Target, a minor capsid protein from Bacillaceae (possibly a single domain of it): MRVMDLITFIRAEVPGQYYANKLPPTGEHVLASCASVTIHPGGTYDEWTGKREPSFQILVRGEPYGDPEAEARAYQIFSALQNRRDVQVGADSLSIIRPVGSAPFYIGADDNNQPIYSMNFNTIIRGGVL

Starting binder, a 116-residue nanobody (VHH): QVQLQESGGGLVQPGGSLRLSCAASGDVSSILNMGWYRQSPGKQRELVATINPARGPYHVYSVKGRFTISRENAKNAWYLQMNSLKPEDTGVYYCHALSPGKPASWGQGTQVTVSS

Predicted structure:
């Protein structure tokens, strides 16, 4: 599963600014209010079925002291992704997207007082079955 | 499936008011998050306000104090009261609904034009 394909999928459900792997520094072209998506290869590869089970993390950043805004965006994304079944992400057919935990959670603010919320998902990618 | 229908858009002078309405039909019992997005000419669609039964209302900074999102549970409807309208509020306004396990639902959009 490619991170840019996952971003394309998420952005269609909940419009916004999304970046791969890191929350970039806020600047002329990068809003404080944005999100990052990181894919972690997870689980064992099942060579009998070709099934893959990657996980991914989304970090949601808000404006300085903008905790309600960041929380609201985090819950939008969480609501859009929880328990999705039979979805196409680029070339990959995902049978399920499952949340880890019951809600997004606050992990602190950065050096510019920009709040950050975290959420994690497990996925199952269908193998090359006939 | 959830179907969304907006109403209440139009042409208004700066400082004027409009009330947008979103009526939901179909499988409405699953809706967890309700909201309004807008798309200004030449820009991407952006969040304006959202309401969640567990979290209550949220408004983005640029509209806070001028716009108010509300819901009417008995009618499966939510509203955007827009006061003190500015030319920068011009755009197409879309209602948006999220249900766990399902694709996002969008209305067709309603035009709001603020010009002197």
């Amino acid at each position: 599963m490619r991170v840019m394909d996952l971003i394309t999928f998420i952005r269609a459900e909940v419009p916004g600014q999304y970046y791969a792997n890191k929350l970039p520094p806020t600047g002329e072209h990068v809003l404080a209010s944005c999100a990052s998506v990181t894919i972690h290869p997870g689980g064992t590869y099942d060579e009998w079925t070709g099934k893959r089970e990657p996980s991914f993390q989304i970090l949601v950043r808000g404006e300085p002291y903008g905790d309600p805004e960041a929380e609201a965006r985090a819950y939008q994304i969480f609501s859009a992704l929880q328990n999705r079944r039979d979805v196409q992400v680029g070339a990959d057919s995902l049978s399920i997207i499952r949340p880890v935990g019951s809600a997004p959670f606050y992990i602190g603010a950065d050096d510019n007082n920009q709040p950050i919320y975290s959420m994690n998902f497990n996925t199952i990618i269908r193998g090359g079955v006939l | 499936q959830v179907q969304l229908q907006e109403s209440g858009g139009g042409l208004v002078q700066p400082g004027g008011s409009l009330r947008l309405s979103c009526a939901a039909s179909g499988d409405v019992s699953s809706i967890l998050n309700m909201g309004w997005y807008r798309q200004s000419p030449g820009k991407q669609r952006e969040l304006v306000a959202t309401i969640n039964p567990a979290r209550g209302p949220y408004h983005v900074y640029s509209v806070k104090g001028r716009f108010t999102i509300s819901r009417e549970n008995a009618k499966n409807a939510w509203y955007l009261q827009m006061n003190s309208l500015k030319p920068e509020d011009t755009g197409v306004y879309y209602c948006h609904a999220l249900s766990p396990g399902k694709p996002a639902s969008w209305g067709q959009g309603t035009q709001v034009t603020v010009s002197s």

The site comprised helical target residues (A12, E13 and a face running from P68 to A80), with neighbouring loop and strand residues including P15 and Q82 to R84. Numbering is sequential along each chain, without an antibody scheme. All structures and outcomes described here were computed, and none was measured.

In the starting model, the binder's CDR2 lay against target P68, E69, A72 and Y75, and CDR3 reached target E13, Q76, S79, A80, Q82 and R84. The framework also took part: binder Y37 and W106 rested on target P15, Y37 hydrogen-bonded to target Q76, and L47 met target R73 and Q76. Each variant was made by mutating the running best, initially the starting binder.

For L32K+G101V, predicted binding to the target was far lower. Binder L32 in CDR1 had only grazed target S79 and Q82, whereas G101 in CDR3 had made a backbone-to-backbone hydrogen bond with Q82. The variant could not be placed reliably on the target. A branched valine may have disturbed a backbone shape suited to glycine, but the lysine could also have been responsible.

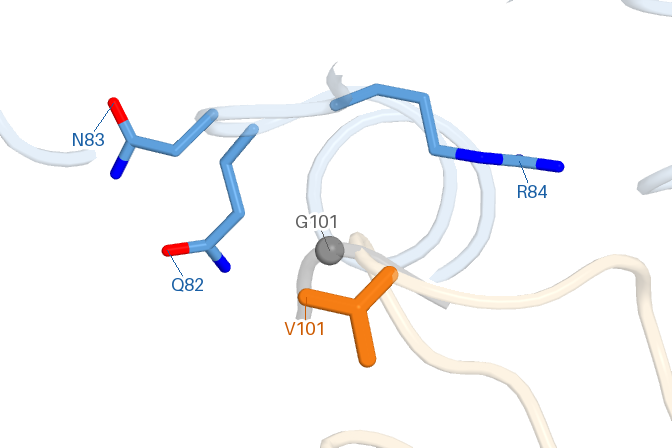
G101V near target Q82, N83 and R84, with the old side chain in gray, the new one in orange and target residues in blue. Only one of the repeated predictions is pictured each time, with dashes for its possible hydrogen bonds; the discussion ignores those that don't recur across predictions.

The R55L+G101W variant's modelled binding fell far short of the running best. Binder R55 in CDR2 had lain against target Y75 and hydrogen-bonded to it, and the variant had no dependable binding geometry. Leucine cannot make that side-chain bond, and tryptophan may have crowded the backbone contact at binder position 101. The two effects were not separated.

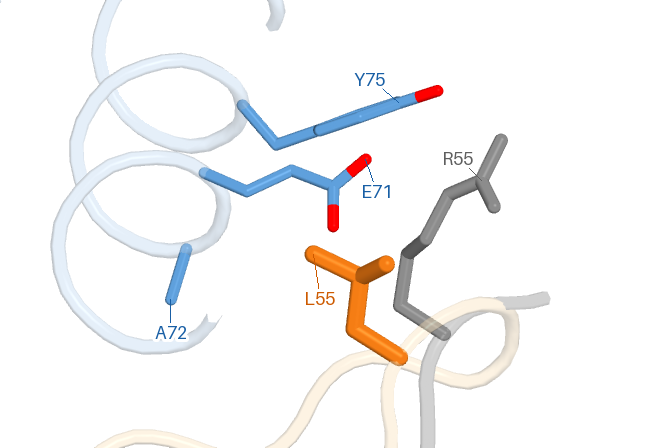
R55L with target E71, A72 and Y75.

Predicted affinity for the L98N+P103D variant went down sharply. In CDR3, L98 had covered target Q76, S79 and A80, and P103 had rested on target R84. No trustworthy complex emerged. Both mutations replaced nonpolar packing surface with polar groups, and any attraction between the aspartate and R84 apparently did not compensate.

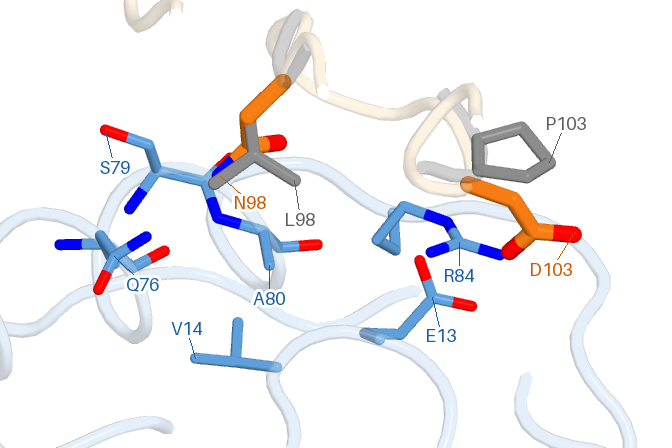
L98N+P103D superposed on the earlier design's pose, with target E13, V14, Q76, S79, A80 and R84.

The K102R variant was compared with the running best, and its predicted binding was judged equivalent. Lysine and arginine at this CDR3 position both made only marginal contact with target E13, A80 and R84. Exchanging two long cationic side chains at the edge of the interface seemed to matter little, and the mutation was not retained at this step.

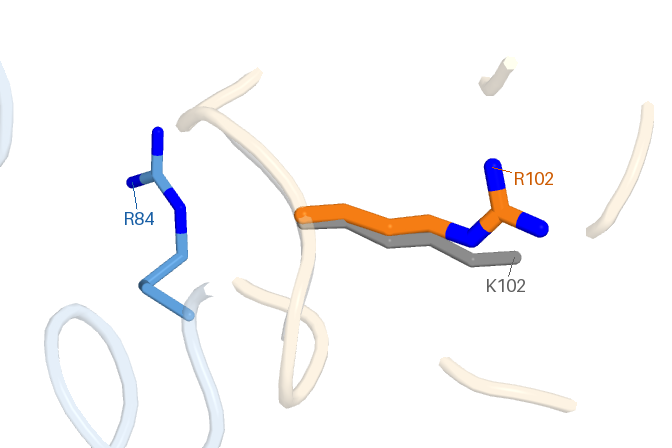
K102R beside target R84.

In the computational screen, T50E+Y58F was predicted to weaken binding greatly. Both positions were in CDR2, where T50 had skimmed target A72 and Q76 and Y58 had sat against target P68, E69 and A72. The model did not settle on a credible pose. Glutamate would have brought a longer, charged side chain close to the helix, while phenylalanine removed only a hydroxyl, but this pair alone could not assign the loss.

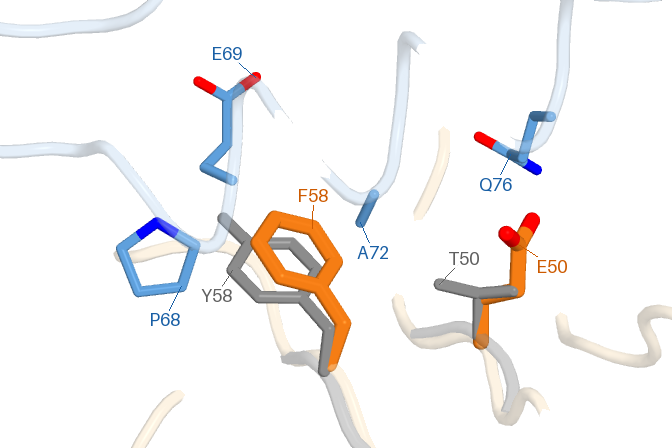
T50E+Y58F superposed on the earlier design's pose, with target P68, E69, A72 and Q76.

For A104D against the running best, the computed outcome was strongly negative for binding. Binder A104 in CDR3 had packed against target E13 and hydrogen-bonded to it through its own backbone. This single mutation left the binding mode uncertain, plausibly because it put a carboxylate next to the negatively charged E13 in a space suited to a methyl group.

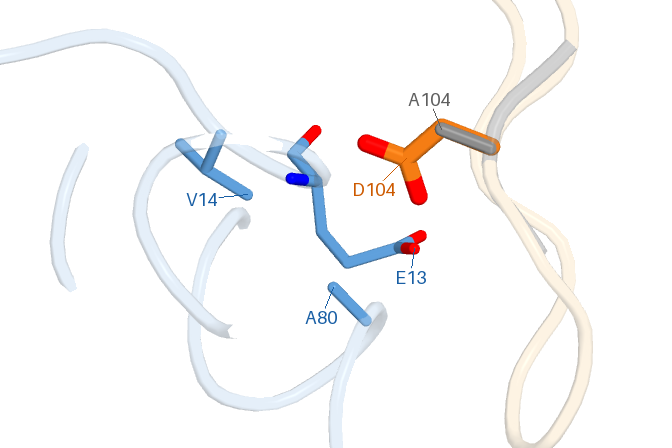
A104D superposed on the earlier design's pose, with target E13, V14 and A80.

For R55W, predicted binding held steady. Tryptophan kept the packing against target Y75 but lost the hydrogen bond that arginine had made. This suggested that a large side chain covering the tyrosine ring was sufficient, with neither the charge nor that bond being essential. The starting binder remained the running best.

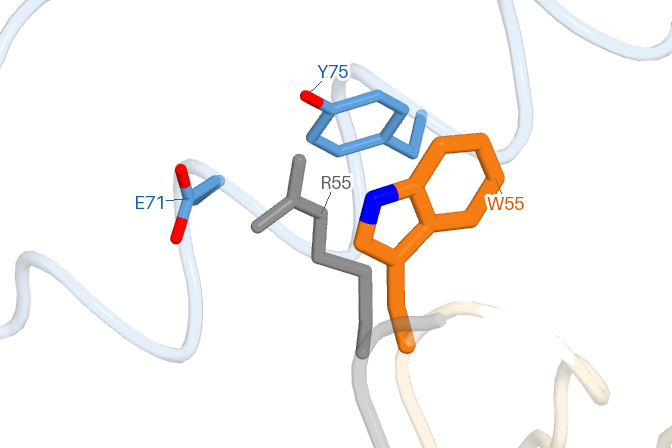
R55W with target E71 and Y75.

The L32N+K102R variant was predicted to outperform the running best in binding. Where leucine had scarcely reached the target, binder N32 formed a hydrogen bond with target S79. Binder R102 remained peripheral, and L47 lost its contact with target R73. Because K102R alone had been neutral, the gain probably came from pairing a small amide with the serine. Both mutations were carried forward.

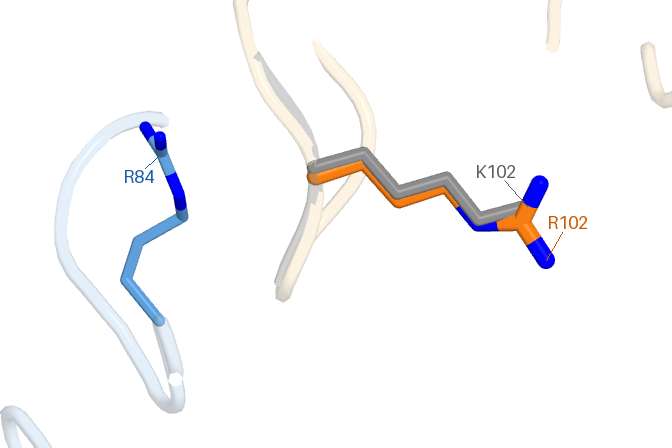
K102R, one of the variant's two mutations, beside target R84.

Predicted affinity for the Y58F variant went up by a large margin. In the running best, binder Y58 had contacted target E69 and A72; F58 kept these and also reached P68, while binder L47 regained target R73. Removing the hydroxyl may have let the ring sit more snugly on the nonpolar proline and alanine surface. The result also pointed to T50E as the likelier cause of the earlier T50E+Y58F loss, although the backgrounds differed. Y58F joined the running best.

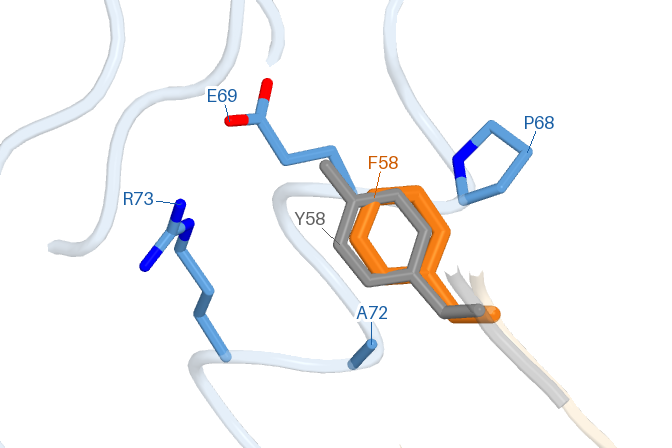
Y58F with target P68, E69, A72 and R73.

When L98K was set against the running best, its modelled binding was judged far worse. The leucine's packing on target Q76, S79 and A80 gave way to a complex that could not be modelled with confidence. Burying a charge on this uncharged stretch of helix was probably costly. Together with L98N+P103D, this suggested that binder position 98 needed a hydrophobic side chain.

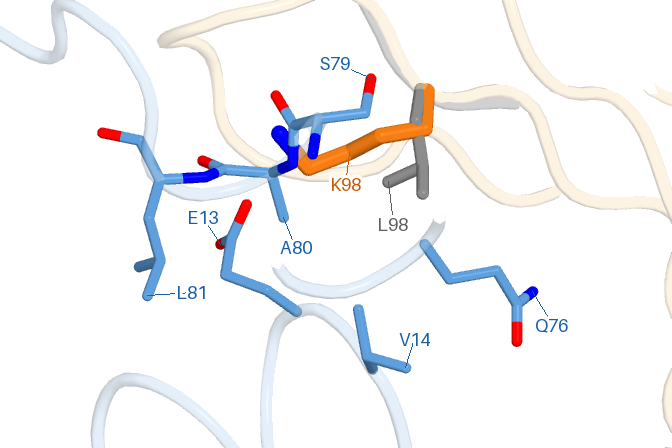
L98K superposed on the earlier design's pose, with target E13, V14, Q76, S79, A80 and L81.

The screen predicted that S99P would weaken binding severely. Binder S99 in CDR3 had only brushed target S79, and proline made no persistent contact, but the changes spread further. Binder N32 lost its hydrogen bond to target S79, L98 lost its packing on the same residue, and P100 left target Q82. New contacts appeared between binder N33 and target S79 (a hydrogen bond), binder T50 and target Q76, and binder V60 and target E69. Proline's constrained backbone probably reshaped CDR3 and shifted the binder into a poorer fit.

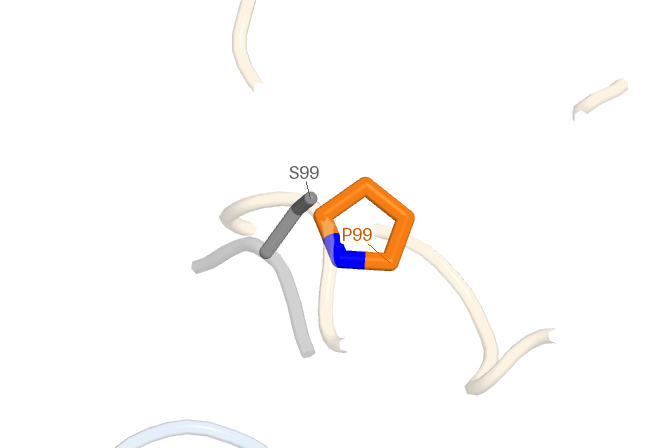
S99P, with no target residue close enough to be drawn.

For N52H+P53L against the running best, the computed outcome was positive for binding. In CDR2, N52 had made only glancing contact with target Y75, whereas H52 packed against it. Neither proline nor leucine at binder position 53 held a lasting contact. Ring-to-ring packing was a plausible source of the gain, but removing the proline could have helped by relaxing the loop, and neither mutation was tested alone. Both were carried forward.

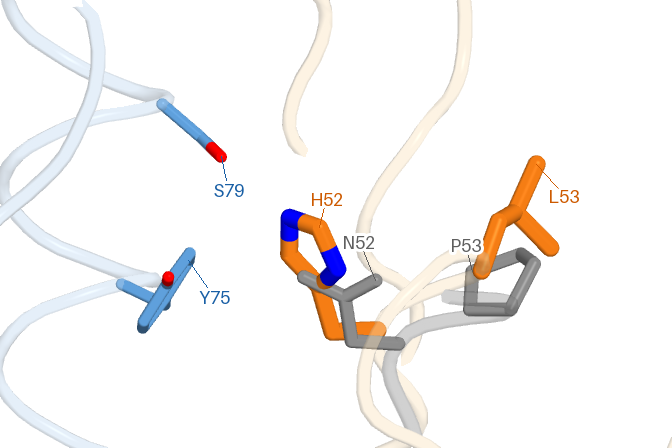
N52H+P53L with target Y75 and S79.

For S99R+G101D, predicted binding was much lower. Binder R99, like the serine, hardly met target S79. Binder D101 packed against target N83, but the backbone hydrogen bond from G101 to target Q82 was gone. A hydrogen bond that the running best made between framework Q44 and target Q17 also disappeared. The new packing seemed a poor exchange for these bonds, although the arginine may have contributed to the loss.

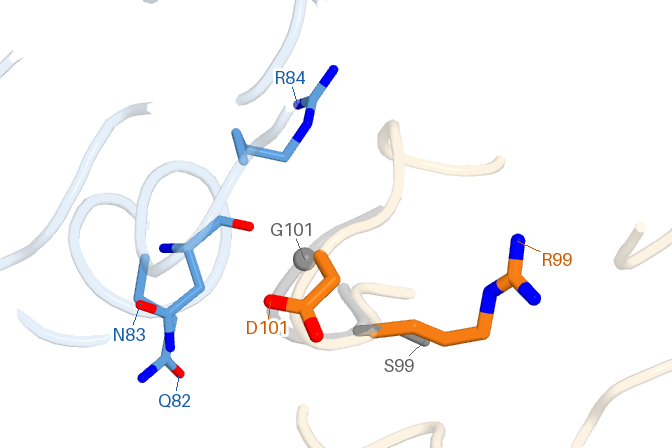
S99R+G101D with target Q82, N83 and R84.

The F58W+R102F variant's computed binding heavily underperformed the running best. Binder F58 had fitted against target P68, E69 and A72, and R102 had lain at the margin near target E13, A80 and R84. No convincing docked arrangement was obtained. The indole may have been too large for a patch that favored phenylalanine over tyrosine, but the loss of charge at binder position 102 could not be excluded as a cause.

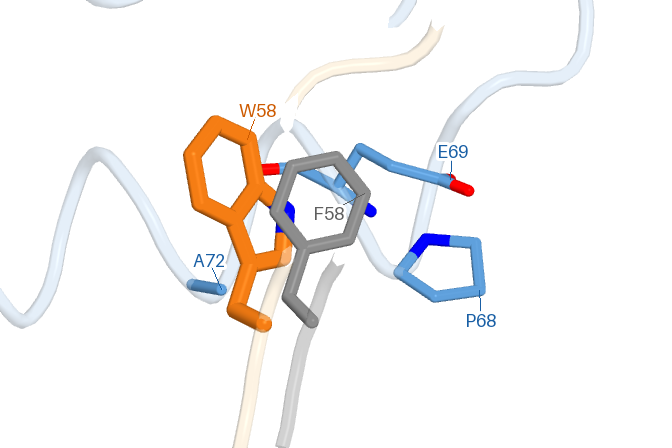
F58W with target P68, E69 and A72.

Predicted affinity for the S99G+G101D variant dropped steeply. Binder G99 stayed in faint contact with target S79, and D101 formed a salt bridge with target R85 in place of the backbone bond to Q82. Binder Q44 lost target Q17, and binder L47 lost target R73. Even with a new ion pair, this variant fared badly, as had every variant replacing G101. That pattern implicated the glycine, although it was never mutated alone.

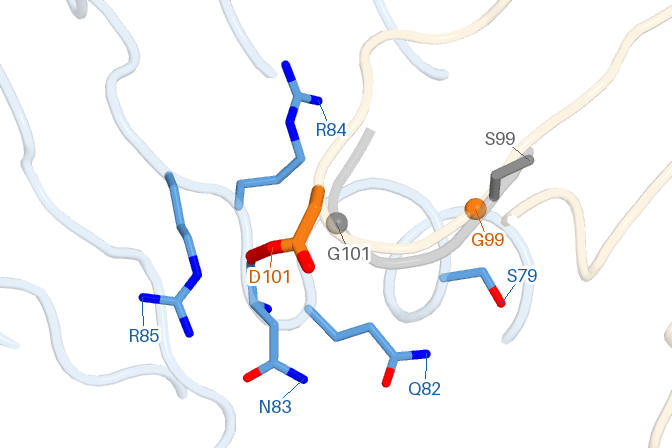
S99G+G101D with target S79, Q82, N83, R84 and R85.

The R55G+R102K variant was assessed against the running best, and its predicted binding was judged worse. By this stage, binder R55 formed a salt bridge with target E71 as well as packing on Y75, and glycine kept neither interaction. Binder K102 was as peripheral as the arginine. Binder N33 gained packing on target Q76 and H52 gained a hydrogen bond to target S79, without making up the deficit. Since lysine and arginine had earlier been interchangeable at position 102, losing the side chain at position 55 was the more likely cause.

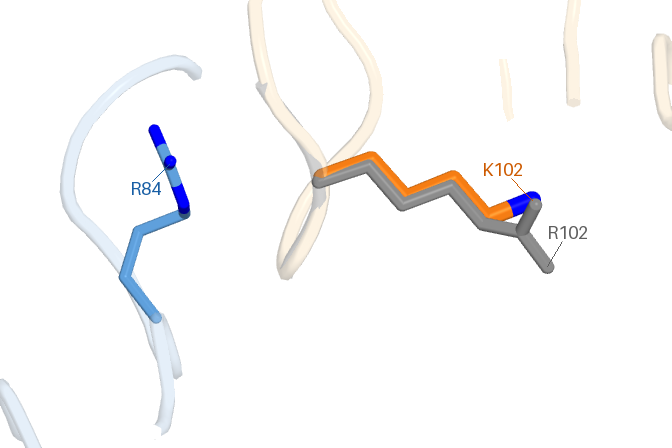
R102K, one of the variant's two mutations, beside target R84.

In the screen, H52N+F58Y was predicted to weaken binding substantially. These reversions removed the histidine that packed on target Y75 and restored the hydroxyl to the ring that lay on target P68, E69 and A72. The variant's position on the target became uncertain. The direction agreed with the earlier gains, but the contacts did not explain the severity, since earlier binders with N52 and Y58 had adopted a defined pose.

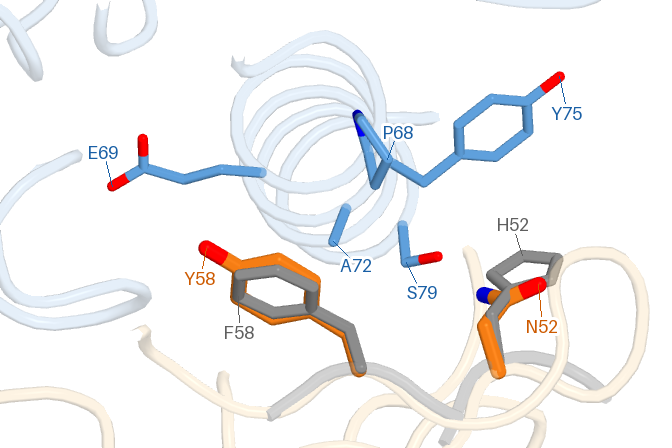
H52N+F58Y superposed on the earlier design's pose, with target P68, E69, A72, Y75 and S79.

The best design overall carried L32N+N52H+P53L+Y58F+K102R. Its predicted binding was far better than that of the starting binder, and its interface was modelled with confidence.

Final binder: QVQLQESGGGLVQPGGSLRLSCAASGDVSSINNMGWYRQSPGKQRELVATIHLARGPFHVYSVKGRFTISRENAKNAWYLQMNSLKPEDTGVYYCHALSPGRPASWGQGTQVTVSS

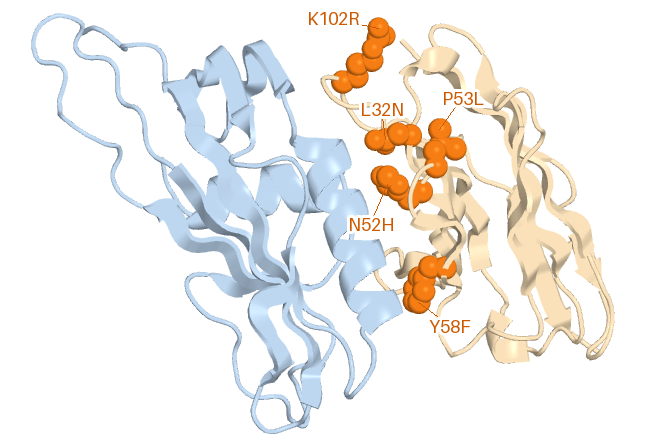
The final complex, with the target in pale blue, the binder in pale orange and the side chains that differ from the start as orange spheres.

Taken together, the predictions favored a binder that covered the target's helical face with closely fitting side chains. Phenylalanine at binder position 58 suited target P68, E69 and A72, and leucine at 98 suited target Q76, S79 and A80. Target Y75 was best served by a large residue at binder position 55 (arginine, which also reached target E71, or tryptophan) and probably by histidine at 52. A small hydrogen-bonding residue, asparagine, was preferred at binder position 32, opposite target S79.

The predictions also favored preserving the shape of CDR3, with G101 bonded to the backbone of target Q82, P100 and P103 resting on target Q82 and R84, and a small, uncharged A104 beside target E13. Binder H96 bonded to the backbone of E13, while framework Y37, R45 and W106 gathered on target P15, and Q44 and L47 met target Q17 and R73; these positions were not varied. Binder position 102 accepted either lysine or arginine. The clearest features to avoid were lysine at 98, proline at 99 and aspartate at 104. On the weaker evidence of paired mutations, the predictions also disfavored replacing G101, or placing glutamate at 50, glycine at 55 or tryptophan at 58.